Interviewer: A tyrosine on a helix stands out at this site on a bacterial baseplate J/gp47 family protein. The target sequence is: DAVRPVGSTFGVFAPVLVTANEAMATTTASGYKHAAIVALVQAAVQSYINGLVIGQTLPYTKLSQLAYGASPAVTNVTGITLNGGTADLTATNQQVIKAGTISVT

The starting nanobody, numbered sequentially rather than by an antibody scheme, is: QVQLQESGGGLVQAGGSLRLSCAASGITISDYFLAWYRQTPGKQRERIAIIFDDGGTFYVDSVKGRFTISRDDAKNTMYLQMNSLIPEDTAVYYCNLQDPLSPSGPQFWGRGTQVTVSS

Co-folded model of the target and the binder:
């Protein structure tokens, strides 16, 4: 039709997805169910990562912040990795970061 | 060596206010998450407030709206402003530094300061 399908597709690029796989171990305060706290942390991490926009970096230390902010029952966080390492995960103006495997124990 | 020194505790009437300070030496707080914990006898220590290195904060419901955590990185000191105190706030208050990269670092703790709220 006269809808500009050619015009609307030229020069438009979908961003390339950069997958963020993260792992961490949490310590839960006595009197709390560890599994419930792990679930809160996992949800907080996943939600944050999937809310990132094109070009936005995922700082490695943000993962720690998300865990402590998910519940006051989180008393320690160890073994944090982001794609197997400790570097920030960057994105170009053509890339967006999305959550892959979010492992919290 | 690393030392965290709390001050500003004491006896206060219900409805009153206190401001706790935690001065750090041997460590630079700017790179750390900072927290206040409190402990009553027979109970485990609970985290009641945390302030992150970007200034974001999180509070437990029992103190939200009454307590304010803050940091002054230039003075290497954090604070807890405690308003509208109630007897249930009676506890030993501890400051705590948490390494954002915590895969290997121990937490650092102050010695604690007593807050007693009389009715």
């Amino acid at each position: 039709d006269a809808v500009r399908p050619v015009g609307s597709t030229f020069g438009v690029f979908a961003p390339v997805l950069v997958t963020a796989n993260e792992a961490m171990a949490t310590t839960t305060a006595s009197g709390y169910k560890h599994a419930a706290i792990v679930a809160l942390v996992q949800a907080a991490v996943q939600s944050y990562i999937n809310g990132l926009v094109i070009g936005q970096t995922l700082p490695y230390t943000k993962l720690s912040q998300l865990a402590y902010g998910a519940s006051p029952a989180v008393t320690n966080v160890t073994g944090i990795t982001l794609n197997g390492g400790t570097a920030d995960l960057t994105a170009t103006n053509q890339q967006v970061i999305k959550a892959g495997t979010i492992s919290v124990t | 060596q690393v030392q965290l020194q709390e001050s500003g505790g004491g006896l206060v009437q219900a409805g009153g206010s206190l401001r706790l300070s935690c001065a750090a030496s041997g460590i630079t707080i700017s790179d750390y998450f900072l927290a206040w914990y409190r402990q009553t006898p027979g109970k485990q220590r609970e985290r009641i407030a945390i302030i992150f290195d970007d200034g974001g904060t999180f509070y437990v419901d029992s103190v939200k709206g009454r307590f304010t955590i803050s940091r002054d990185d230039a003075k290497n000191t954090m604070y807890l402003q405690m308003n509208s105190l109630i007897p249930e706030d009676t506890a030993v208050y501890y400051c705590n530094l948490q390494d954002p990269l915590s895969p290997s670092g121990p937490q650092f703790w102050g010695r604690g300061t007593q807050v007693t709220v009389s009715s």

How do they meet?

Designer: That tyrosine, the target's Tyr68, touches the binder's Phe33, Arg47, Ile50, Phe52 and Gln98. All structures and outcomes here are model predictions, untested by experiment.

Interviewer: Does changing the binder's leucine 101 to lysine, in CDR3, bring stronger binding?

Designer: Yes, much stronger predicted binding, making this the current lead. Leucine rests against the target's Tyr60 and Thr61, lysine against Thr61 alone. A charged side chain may suit a partly exposed spot, but the contacts don't explain the gain.

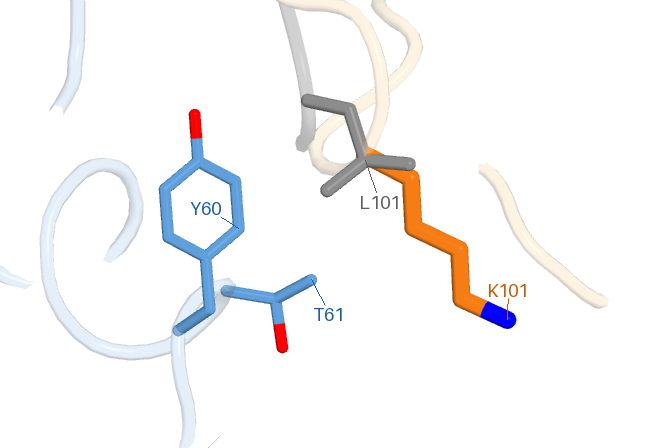
Leucine 101 to lysine beside Tyr60 and Thr61, with the old side chain gray, the new orange and target residues blue. Throughout, dashed lines are the polar contacts of just the one model drawn; some don't hold up in repeat predictions, and the text doesn't count them.

Interviewer: Are phenylalanine 58 to histidine, in CDR2, and glycine 105 to proline, in CDR3, together a gain, a loss or neutral?

Designer: A predicted gain, and both carry forward. Position 58 shifts from the target's Pro72 to Gly69, while the proline grazes its Asn76 and Val77. The binder's Pro103 gains a backbone hydrogen bond to the target's Ile80. Proline may stiffen the loop, though either change could be responsible.

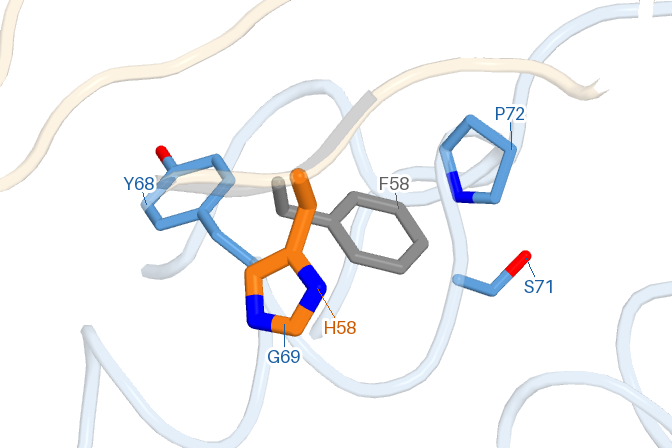
Phenylalanine 58 to histidine near the target's Gly69 and Pro72.

Interviewer: Relative to the current lead, would phenylalanine 33 to histidine, in CDR1, raise or lower binding?

Designer: Lower it, the model predicts. Both rings touch the target's Gln65 and Tyr68, and histidine turns a packing contact with Ser64 into a hydrogen bond. That apparently doesn't repay losing the larger, more hydrophobic ring.

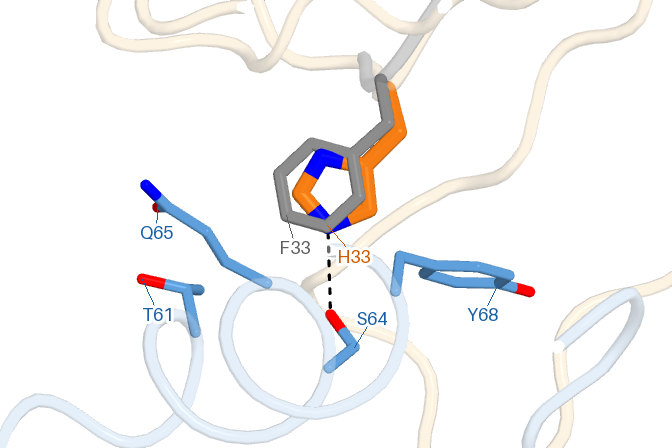
Phenylalanine 33 to histidine by the target's Ser64, Gln65 and Tyr68.

Interviewer: Does phenylalanine 33 to histidine, with proline 103 to isoleucine in CDR3, strengthen or weaken the complex?

Designer: It weakens the modelled complex. Histidine behaves as before. Pro103 pairs its backbone with the target's Gly79 and Ile80 and touches Thr86, whereas isoleucine here holds no lasting contact. Histidine alone already does harm, so isoleucine's share is unclear.

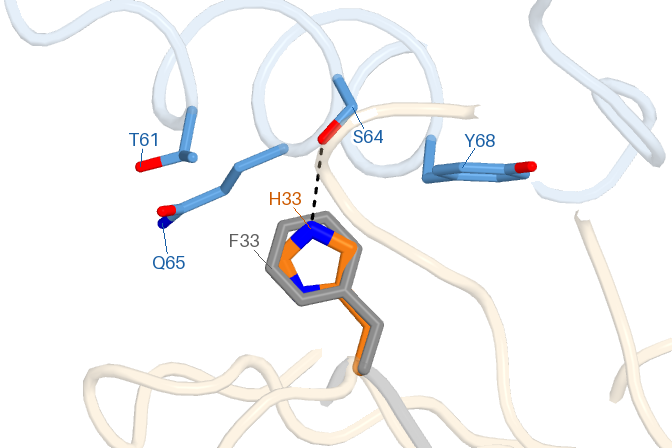
Phenylalanine 33 to histidine near the target's Ser64 and Tyr68.

Interviewer: Can proline 103 to alanine with glutamine 107 to isoleucine, both in CDR3, be considered beneficial?

Designer: No, they are predicted to be detrimental. Alanine loses the proline's contacts. Isoleucine touches the target's Asn76 but lacks glutamine's amide, which hydrogen bonds to that residue and Thr75's backbone. Either loss could matter.

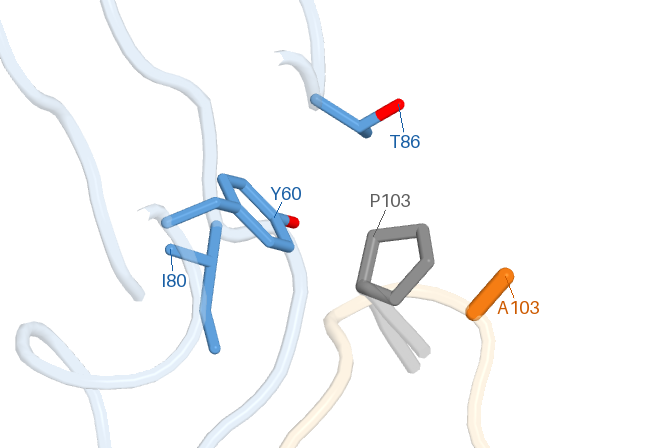
Proline 103 to alanine near the target's Ile80 and Thr86.

Interviewer: Do phenylalanine 52 to isoleucine, in CDR2, and serine 104 to alanine, in CDR3, improve binding?

Designer: No, predicted binding weakens sharply, leaving no reliable placement on the target. In the current lead, Phe52 lies against the target's Gln65 and Tyr68, while Ser104 only brushes Thr78 and Gly79. I suspect the missing ring, but this pair cannot establish that.

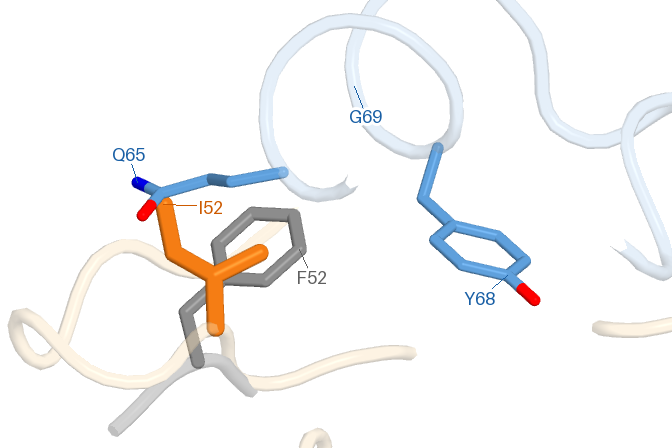
Phenylalanine 52 to isoleucine, overlaid on the earlier pose by the target's Gln65 and Tyr68.

Interviewer: How would you label isoleucine 50 to phenylalanine, in CDR2, with serine 104 to lysine?

Designer: A large predicted loss, with no trustworthy pose. Ile50 sits against the target's Tyr68, where a ring might crowd its neighbours. Lysine might equally be too long beside Thr78 and Gly79.

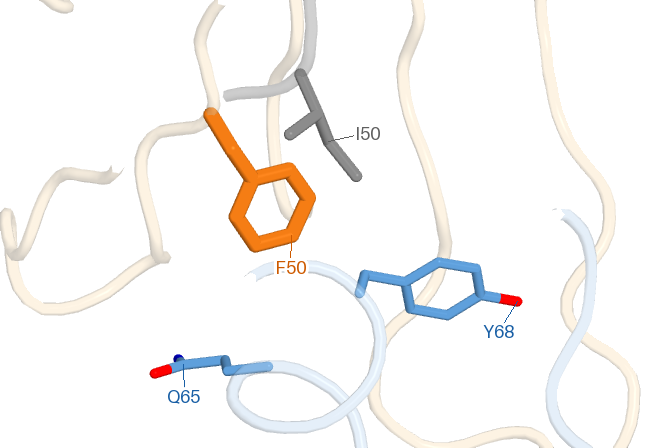
Isoleucine 50 to phenylalanine near the target's Gln65 and Tyr68.

Interviewer: Would proline 103 to isoleucine alone be expected to raise or lower binding?

Designer: Neither; predicted binding stays about level, so proline remains. This time isoleucine keeps the backbone bonds to the target's Gly79 and Ile80 and the contact with Thr86. Backbone pairing may matter more than the side chain, though isoleucine loses it when combined with His33.

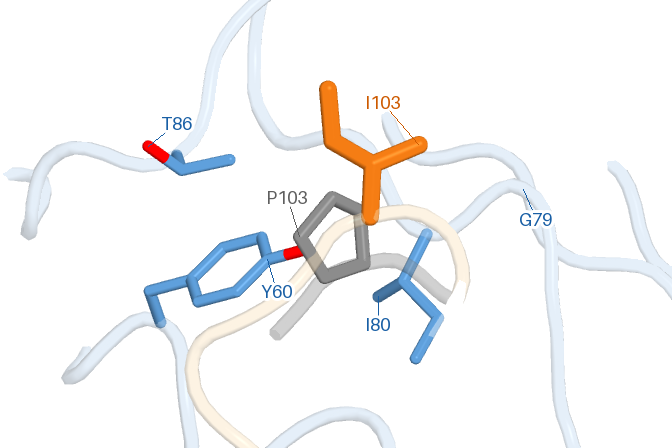
Proline 103 to isoleucine beside the target's Gly79, Ile80 and Thr86.

Interviewer: Do phenylalanine 52 to valine and lysine 101 to tyrosine strengthen or weaken the complex?

Designer: They weaken it greatly in the prediction, and no convincing arrangement emerges. Valine offers less surface to the target's Gln65 and Tyr68, and tyrosine brings a bulky ring to where lysine meets Thr61. The effects can't be separated here.

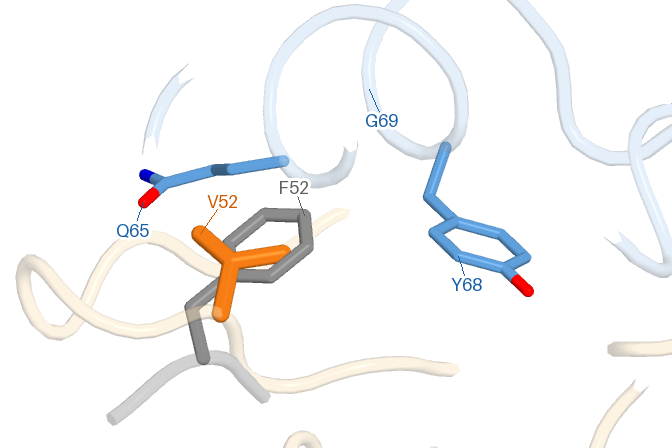
Phenylalanine 52 to valine, overlaid on the earlier pose by the target's Gln65 and Tyr68.

Interviewer: Are proline 100 to isoleucine and serine 104 to glycine, both in CDR3, beneficial?

Designer: No, the model finds them detrimental. Isoleucine keeps proline's contact with the target's Thr61 and adds a backbone bond to Ser64, but glycine makes no stable contact. The binder's Pro103 also loses its backbone pairing, and Arg47 its packing against Tyr68. A looser loop could explain this.

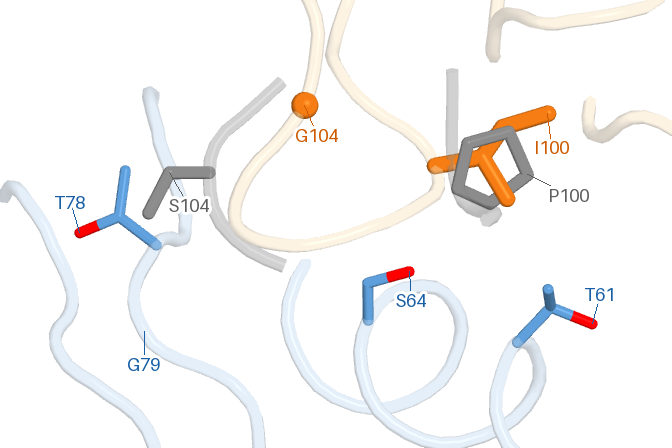
Proline 100 to isoleucine and serine 104 to glycine near the target's Thr61, Ser64, Thr78 and Gly79.

Interviewer: Does proline 100 to valine give stronger binding?

Designer: No, predicted binding weakens. Valine still touches the target's Thr61, although the binder's Lys101 no longer does. Proline's rigid ring may help shape CDR3 in a way valine cannot.

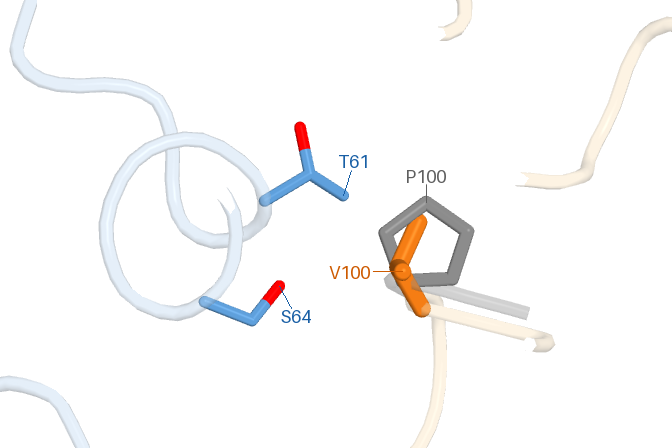
Proline 100 to valine by the target's Thr61 and Ser64.

Interviewer: Is phenylalanine 52 to isoleucine, on its own, a gain, a loss or neutral?

Designer: A large predicted loss, without a dependable pose. This change therefore suffices to explain the earlier result alongside Ala104. Isoleucine is hydrophobic too, so the target's Gln65 and Tyr68 seem to need a broad, flat face against them.

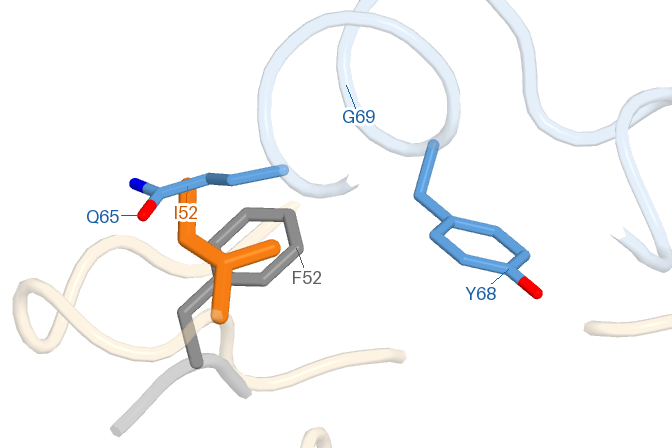
Phenylalanine 52 to isoleucine, superimposed on the earlier pose near the target's Gln65, Tyr68 and Gly69.

Interviewer: Would phenylalanine 33 to leucine with phenylalanine 52 to isoleucine raise or lower binding?

Designer: Lower it steeply, by prediction, again with no settled pose. Two rings that contact the target's Gln65 and Tyr68 are gone. Since Ile52 alone does this much, we learn little about leucine.

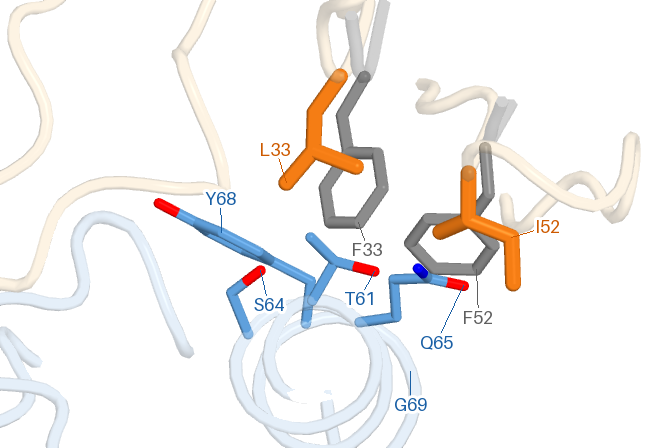
Phenylalanine 33 to leucine and phenylalanine 52 to isoleucine around the target's Ser64, Gln65 and Tyr68.

Interviewer: Do aspartate 54 to threonine, in CDR2, and serine 102 to glycine, in CDR3, strengthen or weaken the complex?

Designer: They weaken it severely in the model, which cannot place the binder with confidence. Asp54 hydrogen bonds to the target's Gln65, and Ser102 skims Tyr60 and Ile80. Threonine may miss that bond, or glycine may slacken the loop.

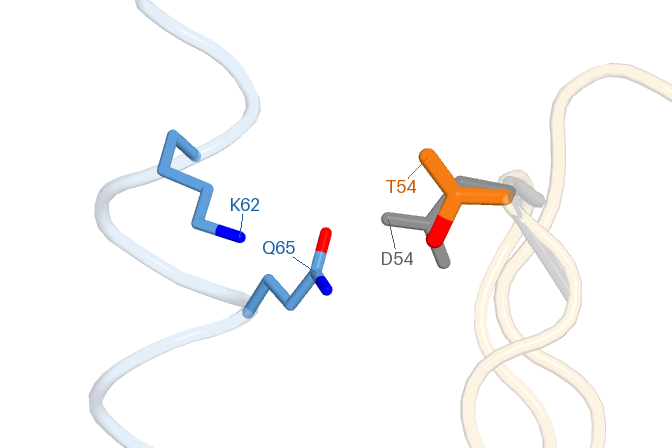
Aspartate 54 to threonine, overlaid on the earlier pose near the target's Lys62 and Gln65.

Interviewer: Can aspartate 53 to glutamate, in CDR2, with serine 102 to arginine be regarded as beneficial?

Designer: Yes, the pair is predicted to help and becomes the current lead. Aspartate hardly reaches the target's Gln65, while glutamate, one carbon longer, hydrogen bonds to both Gln65 and Thr61. Arginine, like serine, only skims Tyr60 and Ile80, and the binder's Lys101 leaves Thr61. Glutamate's reach is a plausible cause, but neither change is tried alone.

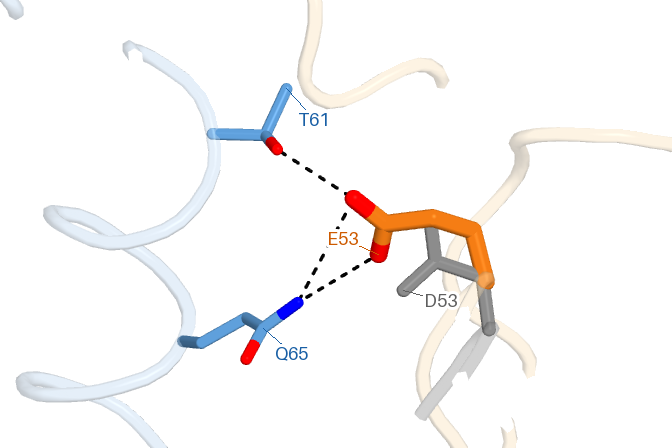
Aspartate 53 to glutamate beside the target's Thr61 and Gln65.

Interviewer: Does phenylalanine 52 to valine improve on that design?

Designer: No, predicted binding falls sharply and no credible pose remains. Even with Glu53 next door, a small branched side chain apparently cannot replace the ring against the target's Gln65 and Tyr68.

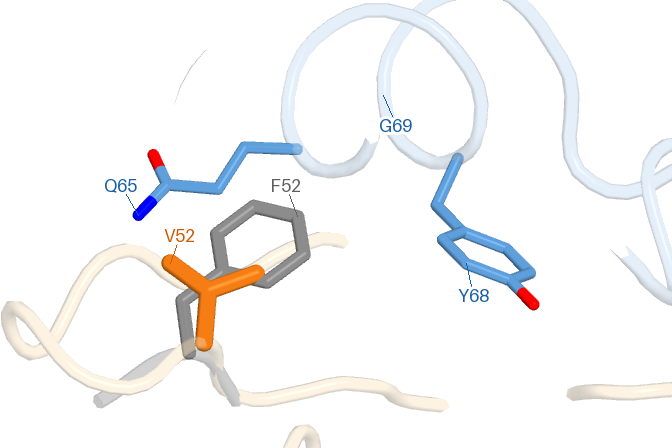
Phenylalanine 52 to valine, superimposed on the earlier pose near the target's Gln65, Tyr68 and Gly69.

Interviewer: How would you label proline 100 to aspartate?

Designer: A large predicted loss, leaving the binder's placement uncertain. Aspartate removes proline's backbone constraint and puts a charge where the ring meets the target's Thr61. That may be why it fares so poorly.

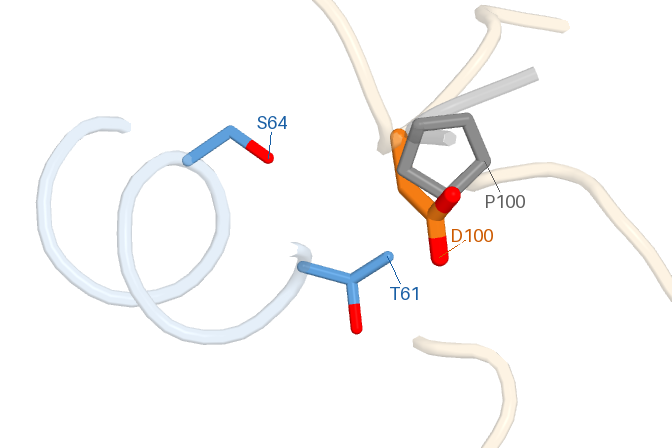
Proline 100 to aspartate, overlaid on the earlier pose by the target's Thr61 and Ser64.

Interviewer: Which design comes out best overall?

Designer: The one carrying Glu53, His58, Lys101, Arg102 and Pro105. It has a confidently modelled interface and is predicted to bind far better than the start. Its sequence is: QVQLQESGGGLVQAGGSLRLSCAASGITISDYFLAWYRQTPGKQRERIAIIFEDGGTHYVDSVKGRFTISRDDAKNTMYLQMNSLIPEDTAVYYCNLQDPKRPSPPQFWGRGTQVTVSS

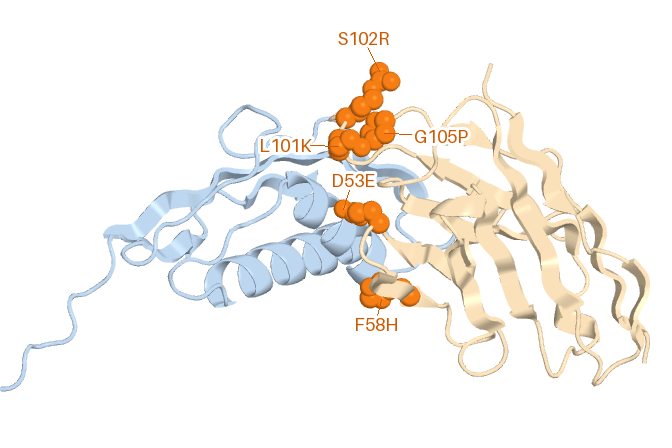
The whole final complex, with the target pale blue, the binder pale orange and side chains that differ from the start as orange spheres.

Interviewer: So what does this target want from a binder?

Designer: The predictions favor phenylalanines at binder positions 52 and 33 against the target's Gln65 and Tyr68, with Ile50 and Gln98 also meeting Tyr68. Alongside, they favor acidic hydrogen bond partners: Glu53 for the target's Thr61 and Gln65, and Asp54 for Gln65. The framework's Arg47 bonds to the target backbone at Tyr68, Ser71 and Val74, though it is never varied.

In CDR3, they favor proline at 100, lysine over leucine at 101, and a backbone at 103 that pairs with the target's Gly79 and Ile80, with Gln107 reaching Thr75 and Asn76. The clearest things to avoid are isoleucine or valine at 52, histidine at 33, and valine or aspartate at 100. Both designs that introduce glycine into CDR3 also fare worse, although each carries another change.